Design review of a minibinder against a thioesterase domain-containing protein

Target, a thioesterase domain-containing protein from Bacilli (possibly a single domain of it): MSQNVGAIQDDYPEDFAWCYGCGRLNKDGYHFRTYWSGDETETVYNPREEHIAIPGFVYGGLIGAIVDCHGTGSASLALHRKNGFEPGSGEAPPRFVTGSLHVDFLKPTPQNVELKVIGKVEEIHPKKWKVVSEVYAGDVLCAKGEVIAVVMPSTFASK

Starting binder, 89 residues: GYPNMVVALLEPEDPESLPDLAIEIYYNDDGTITLRVVDDDDQENSKSVTISSDDEIKDALKKLFAGFGYLDIDLDGPDAENLTVVYPN

Predicted starting complex, target first:
């Protein structure tokens, strides 16, 4: 059944929705949005003209950024679901931060092609999750990612 | 004020027996270092110490961890895998 379920980042508390990568409230950011696609997680993005590296190719730092936020978003989706919730339920999802970010570049990413990131999530510990991802430009696998995502430590959540 | 610190999460291999700990490191203007360890699920349950040198950090952390039941932590060995330094994305 097709429902227009939102991305997990749509539900992040406003205090933690300003990330340059996935913050919905940061007007200058990428606004990466991550959701379930069957049993995998998915982020789709169309790079803008200014996201250029060498002419013809997307800035490699963008690939790092989308892998990063896809990773924390995927972990959030998975833990939220483990807790019995889906995006849009009204329950705030767990907010993850990054423990490590790894990207292997396999092929240059061409400009003007839709990017799709597909992820699989593994719980290592209740507060530490691993996300393995693949970055496609169209049908071409351009990069692989691995993120260790950690439930945001209380230090960052408390004021 | 706000800390100018490294934050890490120490998680037990058996989460039913020990609390997850958040570790905060503050580099003070006078050259001293304040270490604060807090129960990640109970922010009022914390312990801290101020030391004078980076060389003292590991021993000071081991003492603080012992106060939460983490005995015989080896930060130069396999227990380091249970400590994750995080970036606040």
């Amino acid at each position: 059944m097709s429902q227009n379920v939102g991305a997990i980042q749509d539900d992040y508390p406003e205090d933690f929705a300003w990330c340059y990568g996935c913050g919905r409230l940061n007007k200058d950011g990428y606004h990466f949005r991550t959701y379930w696609s069957g049993d995998e997680t998915e982020t789709v993005y169309n790079p803008r003209e200014e996201h250029i590296a060498i002419p013809g190719f997307v800035y490699g730092g963008l690939i790092g950024a989308i892998v990063d936020c896809h990773g924390t978003g995927s972990a959030s989706l998975a833990l939220h679901r483990k807790n019995g919730f889906e995006p849009g339920s009204g329950e705030a999802p767990p907010r993850f931060v990054t423990g490590s970010l790894h990207v292997d570049f396999l092929k240059p990413t061409p400009q003007n092609v839709e990017l799709k990131v597909i992820g699989k999530v593994e719980e290592i510990h209740p507060k530490k999750w691993k996300v393995v991802s693949e970055v496609y430009a169209g049908d071409v696998l351009c990069a692989k990612g691995e993120v260790i995502a950690v439930v945001m430590p209380s230090t960052f959540a408390s004021k | 004020g706000y800390p100018n610190m490294v934050v890490a999460l120490l998680e037990p291999e058996d989460p039913e027996s020990l609390p997850d700990l958040a570790i905060e490191i503050y580099y003070n203007d006078d050259g001293t270092i304040t270490l604060r360890v807090v129960d990640d699920d109970d922010q009022e349950n914390s312990k801290s110490v101020t030391i004078s040198s980076d060389d003292e950090i590991k021993d000071a952390l081991k003492k603080l961890f012992a106060g939460f039941g983490y005995l015989d932590i080896d930060l130069d060995g396999p227990d380091a895998e249970n400590l994750t330094v995080v970036y606040p994305n």

The site combined a largely nonpolar patch (target V97, V150, P153 and F156), the lysines K127 and K128, an exposed strand at T98, and the helix residues S154 and T155. All complexes were modeled, and all binding outcomes are predictions drawn from them rather than measurements.

Trial 1 made A22V+Q43L+G67E in the starting binder. Strand residue A22 grazed target S154 and T155, loop residue Q43 touched S154 and hydrogen-bonded to S158, and helix residue G67 had no steady contact. Predicted binding improved, and this became the running best. V22 packed against target P153 and T155, and L43 against S154 and T155. Better nonpolar coverage may have helped, though no edit was isolated.

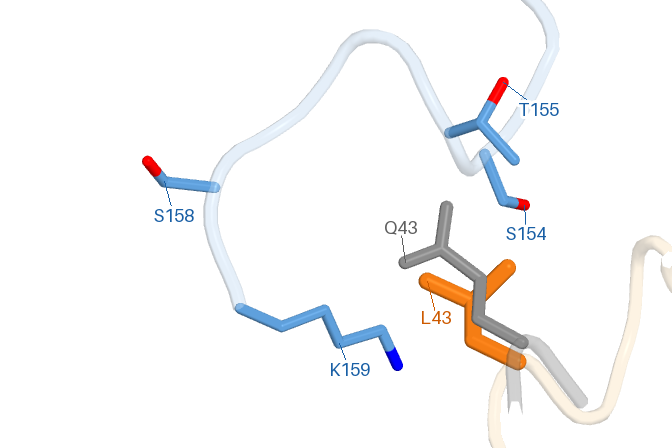
Q43L beside target S154, T155, S158 and K159, with the old side chain gray, the new one orange and the target blue. In every panel, a dashed line is a polar contact in that particular model; only those that persist from model to model count as bonds in the text.

Trial 2 made Y2F+V86E. Both were loop residues, Y2 lying against target F156 and V86 against V97, V150 and P153. The pair was predicted to be severely damaging and was dropped. No reliable pose emerged. Burying a charge in the nonpolar patch was the likelier cause, but Y2F could not be excluded.

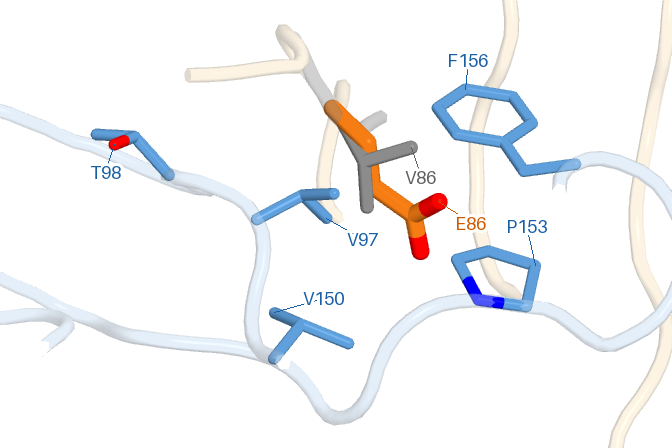
V86E with target V97, T98, V150, P153 and F156.

Trial 3 made A8T, at a first-strand position without steady target contact. It was predicted to boost binding and was kept. T8 only brushed target V150 and P153, but nearby contacts shifted: binder V6 replaced V7 against target F156, and binder L10 replaced E11 against H125. Threonine suits strands and may have changed how this one sat.

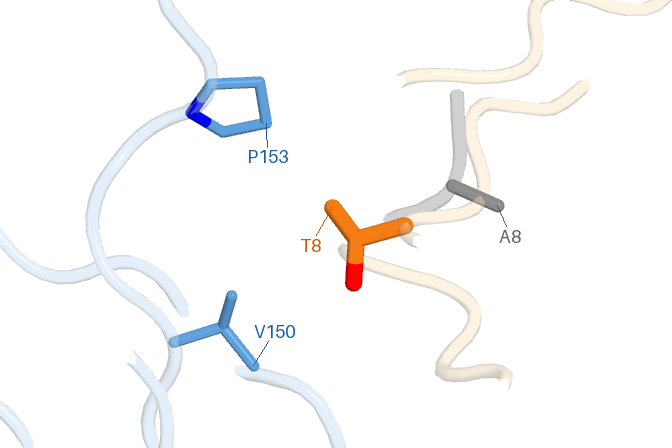
A8T with target V150 and P153.

Trial 4 made V22S, where the valine rested on target P153 and T155. Predicted binding was sharply reduced, so valine stayed. Serine scarcely reached either residue, and binder L43 also lost T155. Like the original alanine, serine was probably too small to fill this space, and its hydroxyl was a poor match for a proline ring.

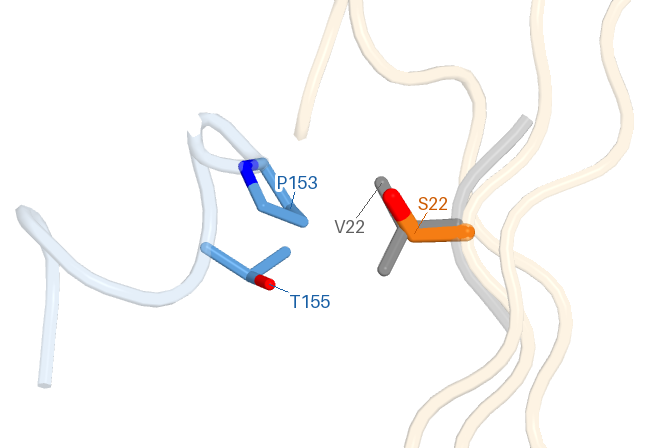
V22S with target P153 and T155.

Trial 5 made D14K, reversing the charge of a loop residue with no lasting target contact. The edit was predicted to be advantageous and joined the running best. The lysine made no steady contact either, so the contacts did not explain the gain.

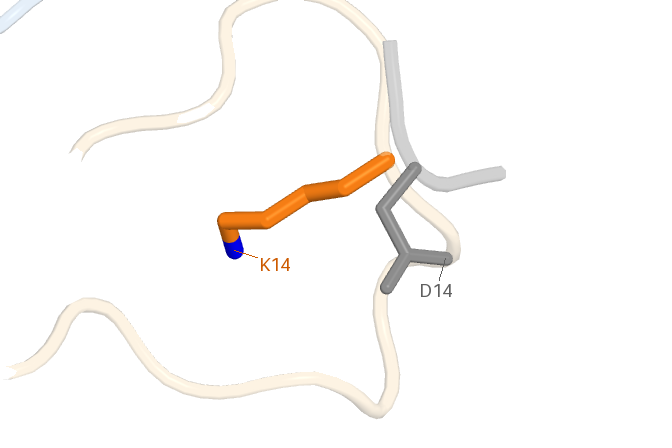
D14K, with no target residue near enough to be drawn.

Trial 6 made D40W+P88F in two loops. D40 formed a salt bridge with target K127 and hydrogen bonds with S154, while P88 leaned on F156. Predicted binding was greatly reduced, and neither edit was kept. The binder could not be placed with confidence. Losing the aspartate's polar network was a plausible cause, although either bulky ring might have fitted poorly.

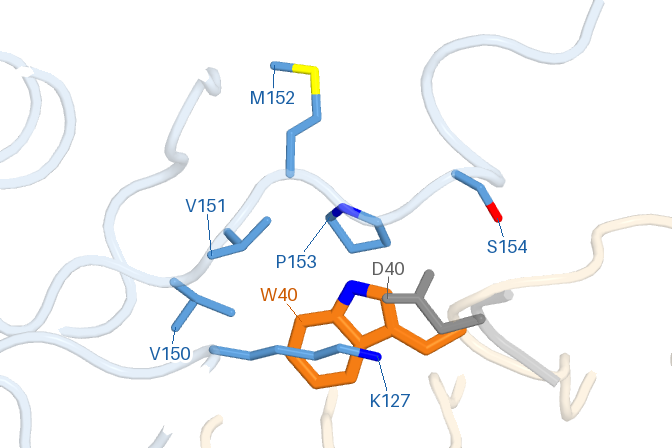
D40W with target K127 and V150 through S154.

Trial 7 made Y2R+E11I. Y2 now lay against target K159, and loop residue E11 just grazed H125. Together the edits improved predicted binding, and both were carried forward. R2 had no steady contact, and I11 still only grazed H125. Binder V22 lost T155, while target K159 lost both a salt bridge to binder E24 and an unfavorable approach by binder R36. These mixed changes gave no clear explanation.

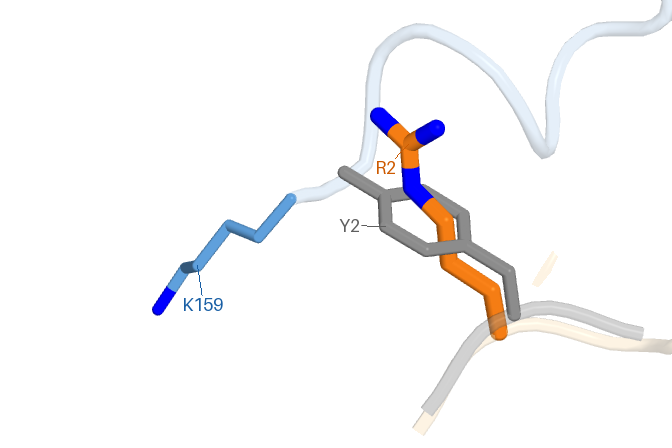
Y2R with target K159.

Trial 8 made L10K, at a loop leucine nestled against target H125, K127 and V150. This was predicted to diminish binding severely, and leucine was retained. The variant had no dependable pose. Lysine probably gave up nonpolar packing while bringing a positive charge close to target K127 and K128.

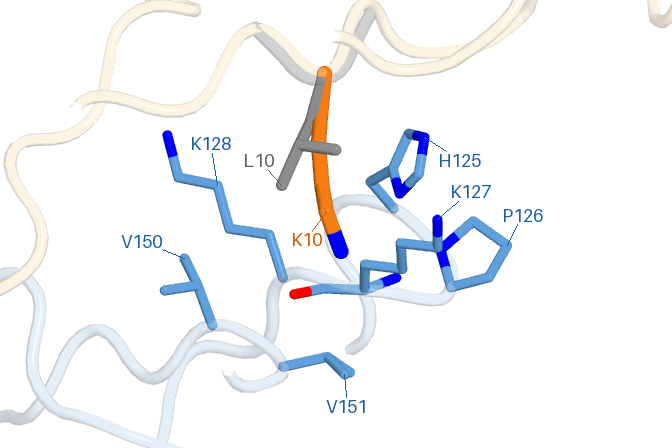
L10K laid onto the earlier design's pose, with target H125, K127, K128 and V150.

Trial 9 made L10M+D41Y+V86I. L10 touched target H125, K127 and V150, loop residue D41 paired with K127, and V86 covered V97, P153 and F156. The set was predicted to be highly damaging and was discarded. M10 and I86 kept their partners, with I86 adding V150, but Y41 merely rested against K127, and binder D20 lost its packing there. The missing salt bridge was a reasonable suspect, though it was not tested alone.

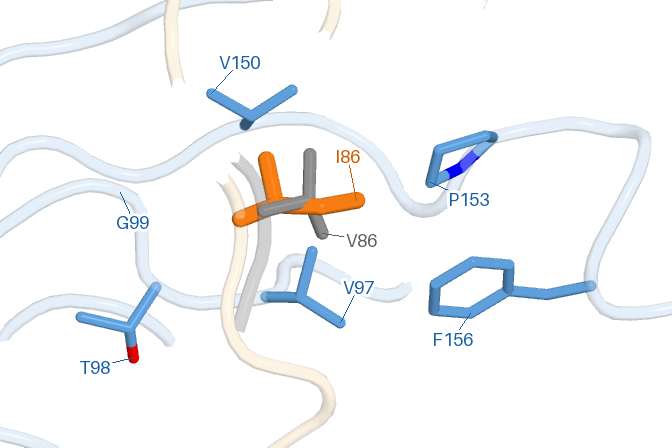
V86I with target V97, V150, P153 and F156.

Trial 10 made L10F+I11H+E24W. L10 sat against target H125, K127 and V150, while I11 skimmed H125 and strand residue E24 skimmed T155. Predicted binding was much reduced, and the running best stood. Yet F10 added target K128, H11 remained marginal, and W24 packed against and hydrogen-bonded to T155. The contacts did not account for the loss, though the larger rings may have strained the fit.

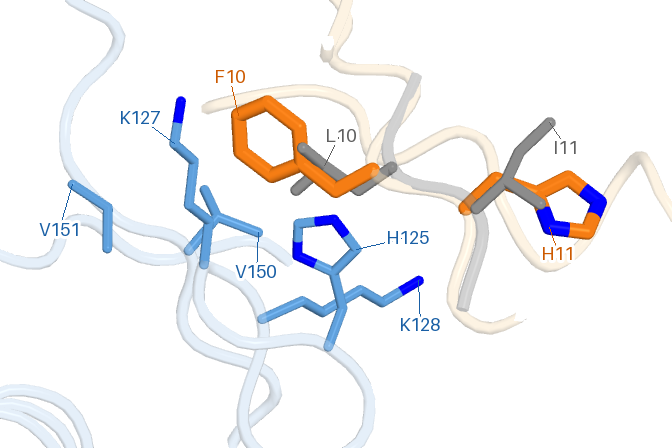
L10F+I11H with target H125, K127, K128, V150 and V151.

Trial 11 made D40W alone, replacing the aspartate that linked target K127 and S154. It was predicted to diminish binding greatly and was rejected. Tryptophan spread over target K127 and V151 through S154, but of the polar bonds only the one from its own backbone survived. Binder D41 also lost its salt bridge. Broader packing apparently could not replace charge pairing, and D40W sufficed for a large loss without P88F.

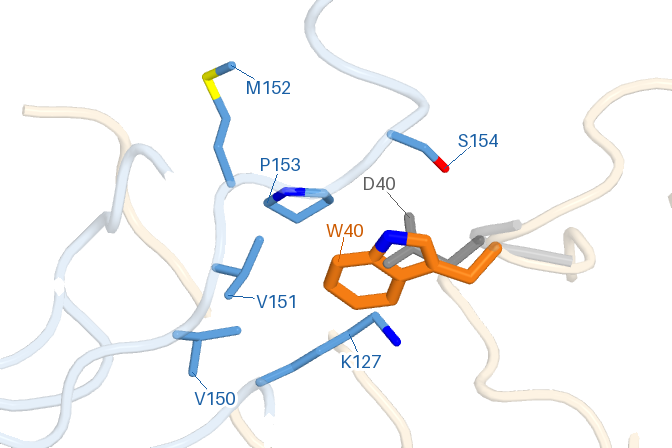
D40W beside target K127, V151, M152, P153 and S154.

Trial 12 made L43K, where leucine contacted target S154 and T155. Predicted binding was essentially unchanged, and the running best kept leucine. Lysine still lay against S154 and added a hydrogen bond to the backbone of target A157, which may have offset the lost T155 contact.

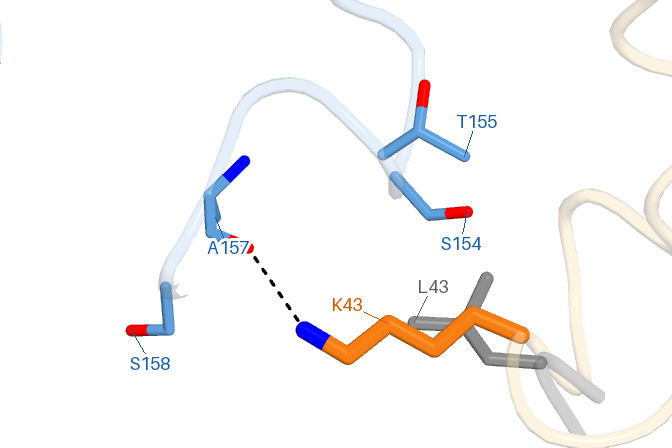
L43K with target S154, T155, A157 and S158.

Trial 13 made D20W+Y87M, both in loops. D20 hydrogen-bonded to target H125 and formed a salt bridge with K127, while Y87 bonded backbone to backbone with T98. The combination was predicted to be very damaging and was set aside. No trustworthy pose was found. Removing another acidic partner of K127 could explain this, but Y87M may have contributed.

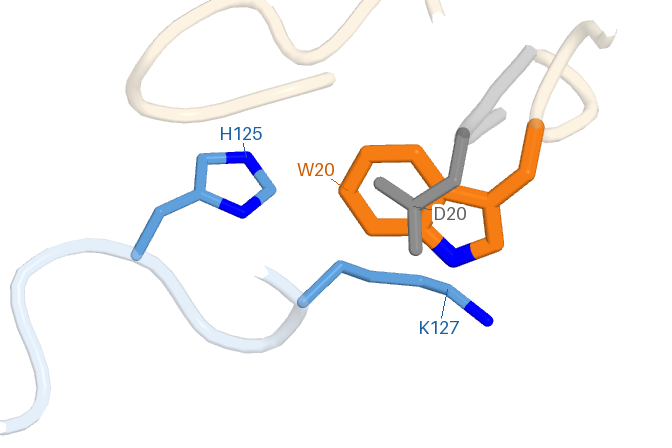
D20W with target H125 and K127.

Trial 14 made P12N+E24Y. Loop residue P12 rested on target I124, and E24 lightly touched T155. A large reduction in predicted binding followed, so neither was adopted. N12 bonded to the I124 backbone and touched H125, while Y24 packed against and hydrogen-bonded to T155. Losing proline may have loosened the loop, or an aromatic residue at 24 may have been unsuitable both here and in trial 10.

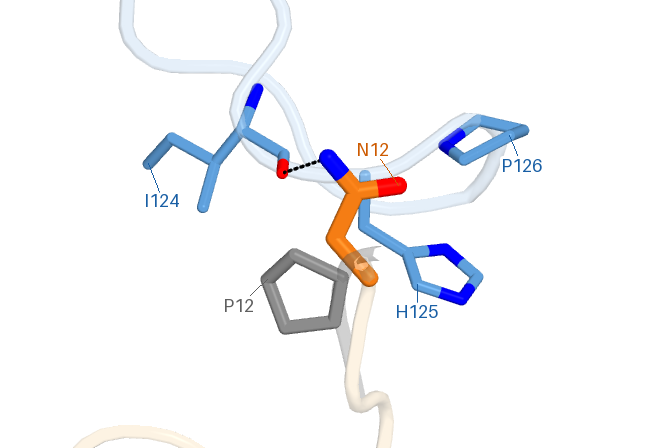
P12N with target I124, H125 and P126.

Trial 15 made E81D, shortening a helix residue whose backbone hydrogen-bonded to target K128. The edit was predicted to be tolerated, with about the same binding, and was not carried forward. The bond persisted, presumably because it did not depend on side-chain length.

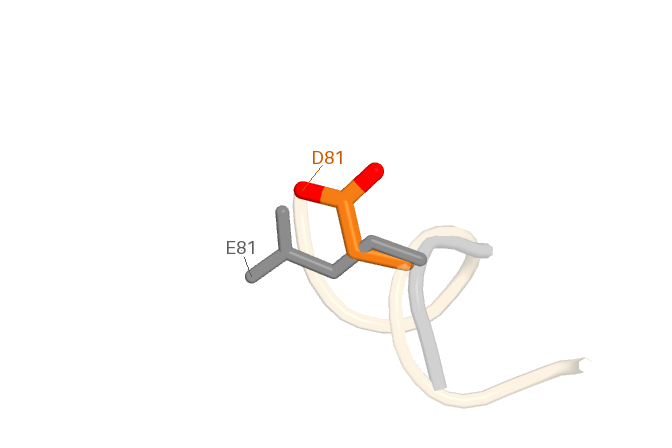
E81D, with no target residue near enough to be drawn.

Trial 16 made N89E at the binder's C terminus. The asparagine hydrogen-bonded to target D68 and T98 and, through its backbone, to R95. Predicted binding was strongly reduced, and asparagine stayed. Glutamate gained a salt bridge with target R95 but lost those bonds, and binder Y87 lost its backbone bond to T98. A carboxylate cannot donate hydrogen bonds as an amide does, and target D68 probably repelled it.

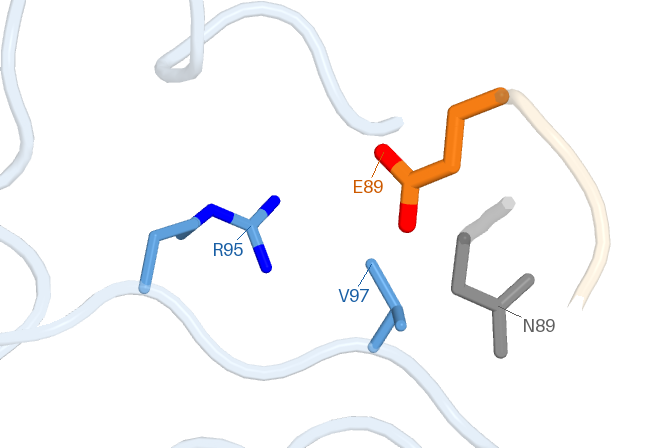
N89E with target R95 and V97, the old binder laid onto the new pose.

The best design overall came from trial 7 and carried Y2R+A8T+E11I+D14K+A22V+Q43L+G67E. Its predicted binding was greatly improved over the start, and its interface was modeled with confidence.

Final binder: GRPNMVVTLLIPEKPESLPDLVIEIYYNDDGTITLRVVDDDDLENSKSVTISSDDEIKDALKKLFAEFGYLDIDLDGPDAENLTVVYPN

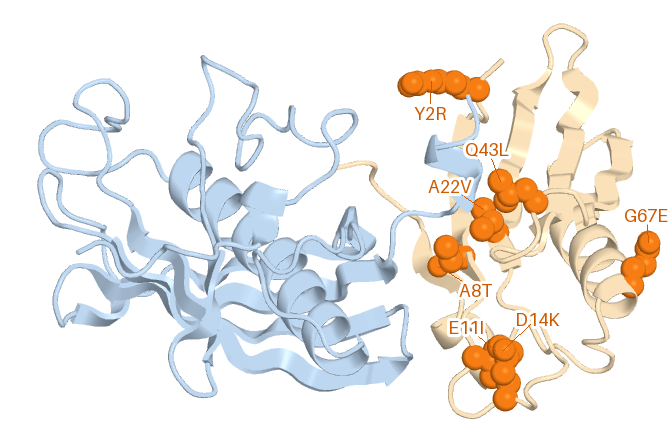
The whole final complex, with the target pale blue, the binder pale orange and side chains that differ from the start as orange spheres.

The predictions favor a binder that surrounds target K127 with acidic side chains, here D20, D40 and D41, with D40 also bonding to target S154. They favor modestly sized nonpolar residues alongside: binder L10 against target H125, K127 and V150, binder V22 against P153, and binder V86 against V97, P153 and F156. At the C terminus, they favor an amide at binder 89 facing target D68 and T98, with the backbone of binder Y87 bonded to T98. Binder position 43 accepted lysine and 81 accepted aspartate.

The clearest things to avoid, each predicted to be damaging alone, are lysine at binder 10, serine at 22, tryptophan at 40 and glutamate at 89. A charge at 86, aromatic residues at 20, 24 or 41, and loss of P12 are suspect, but appeared only in combinations. In these models, extra contacts from larger side chains did not make up for losing a well-placed salt bridge.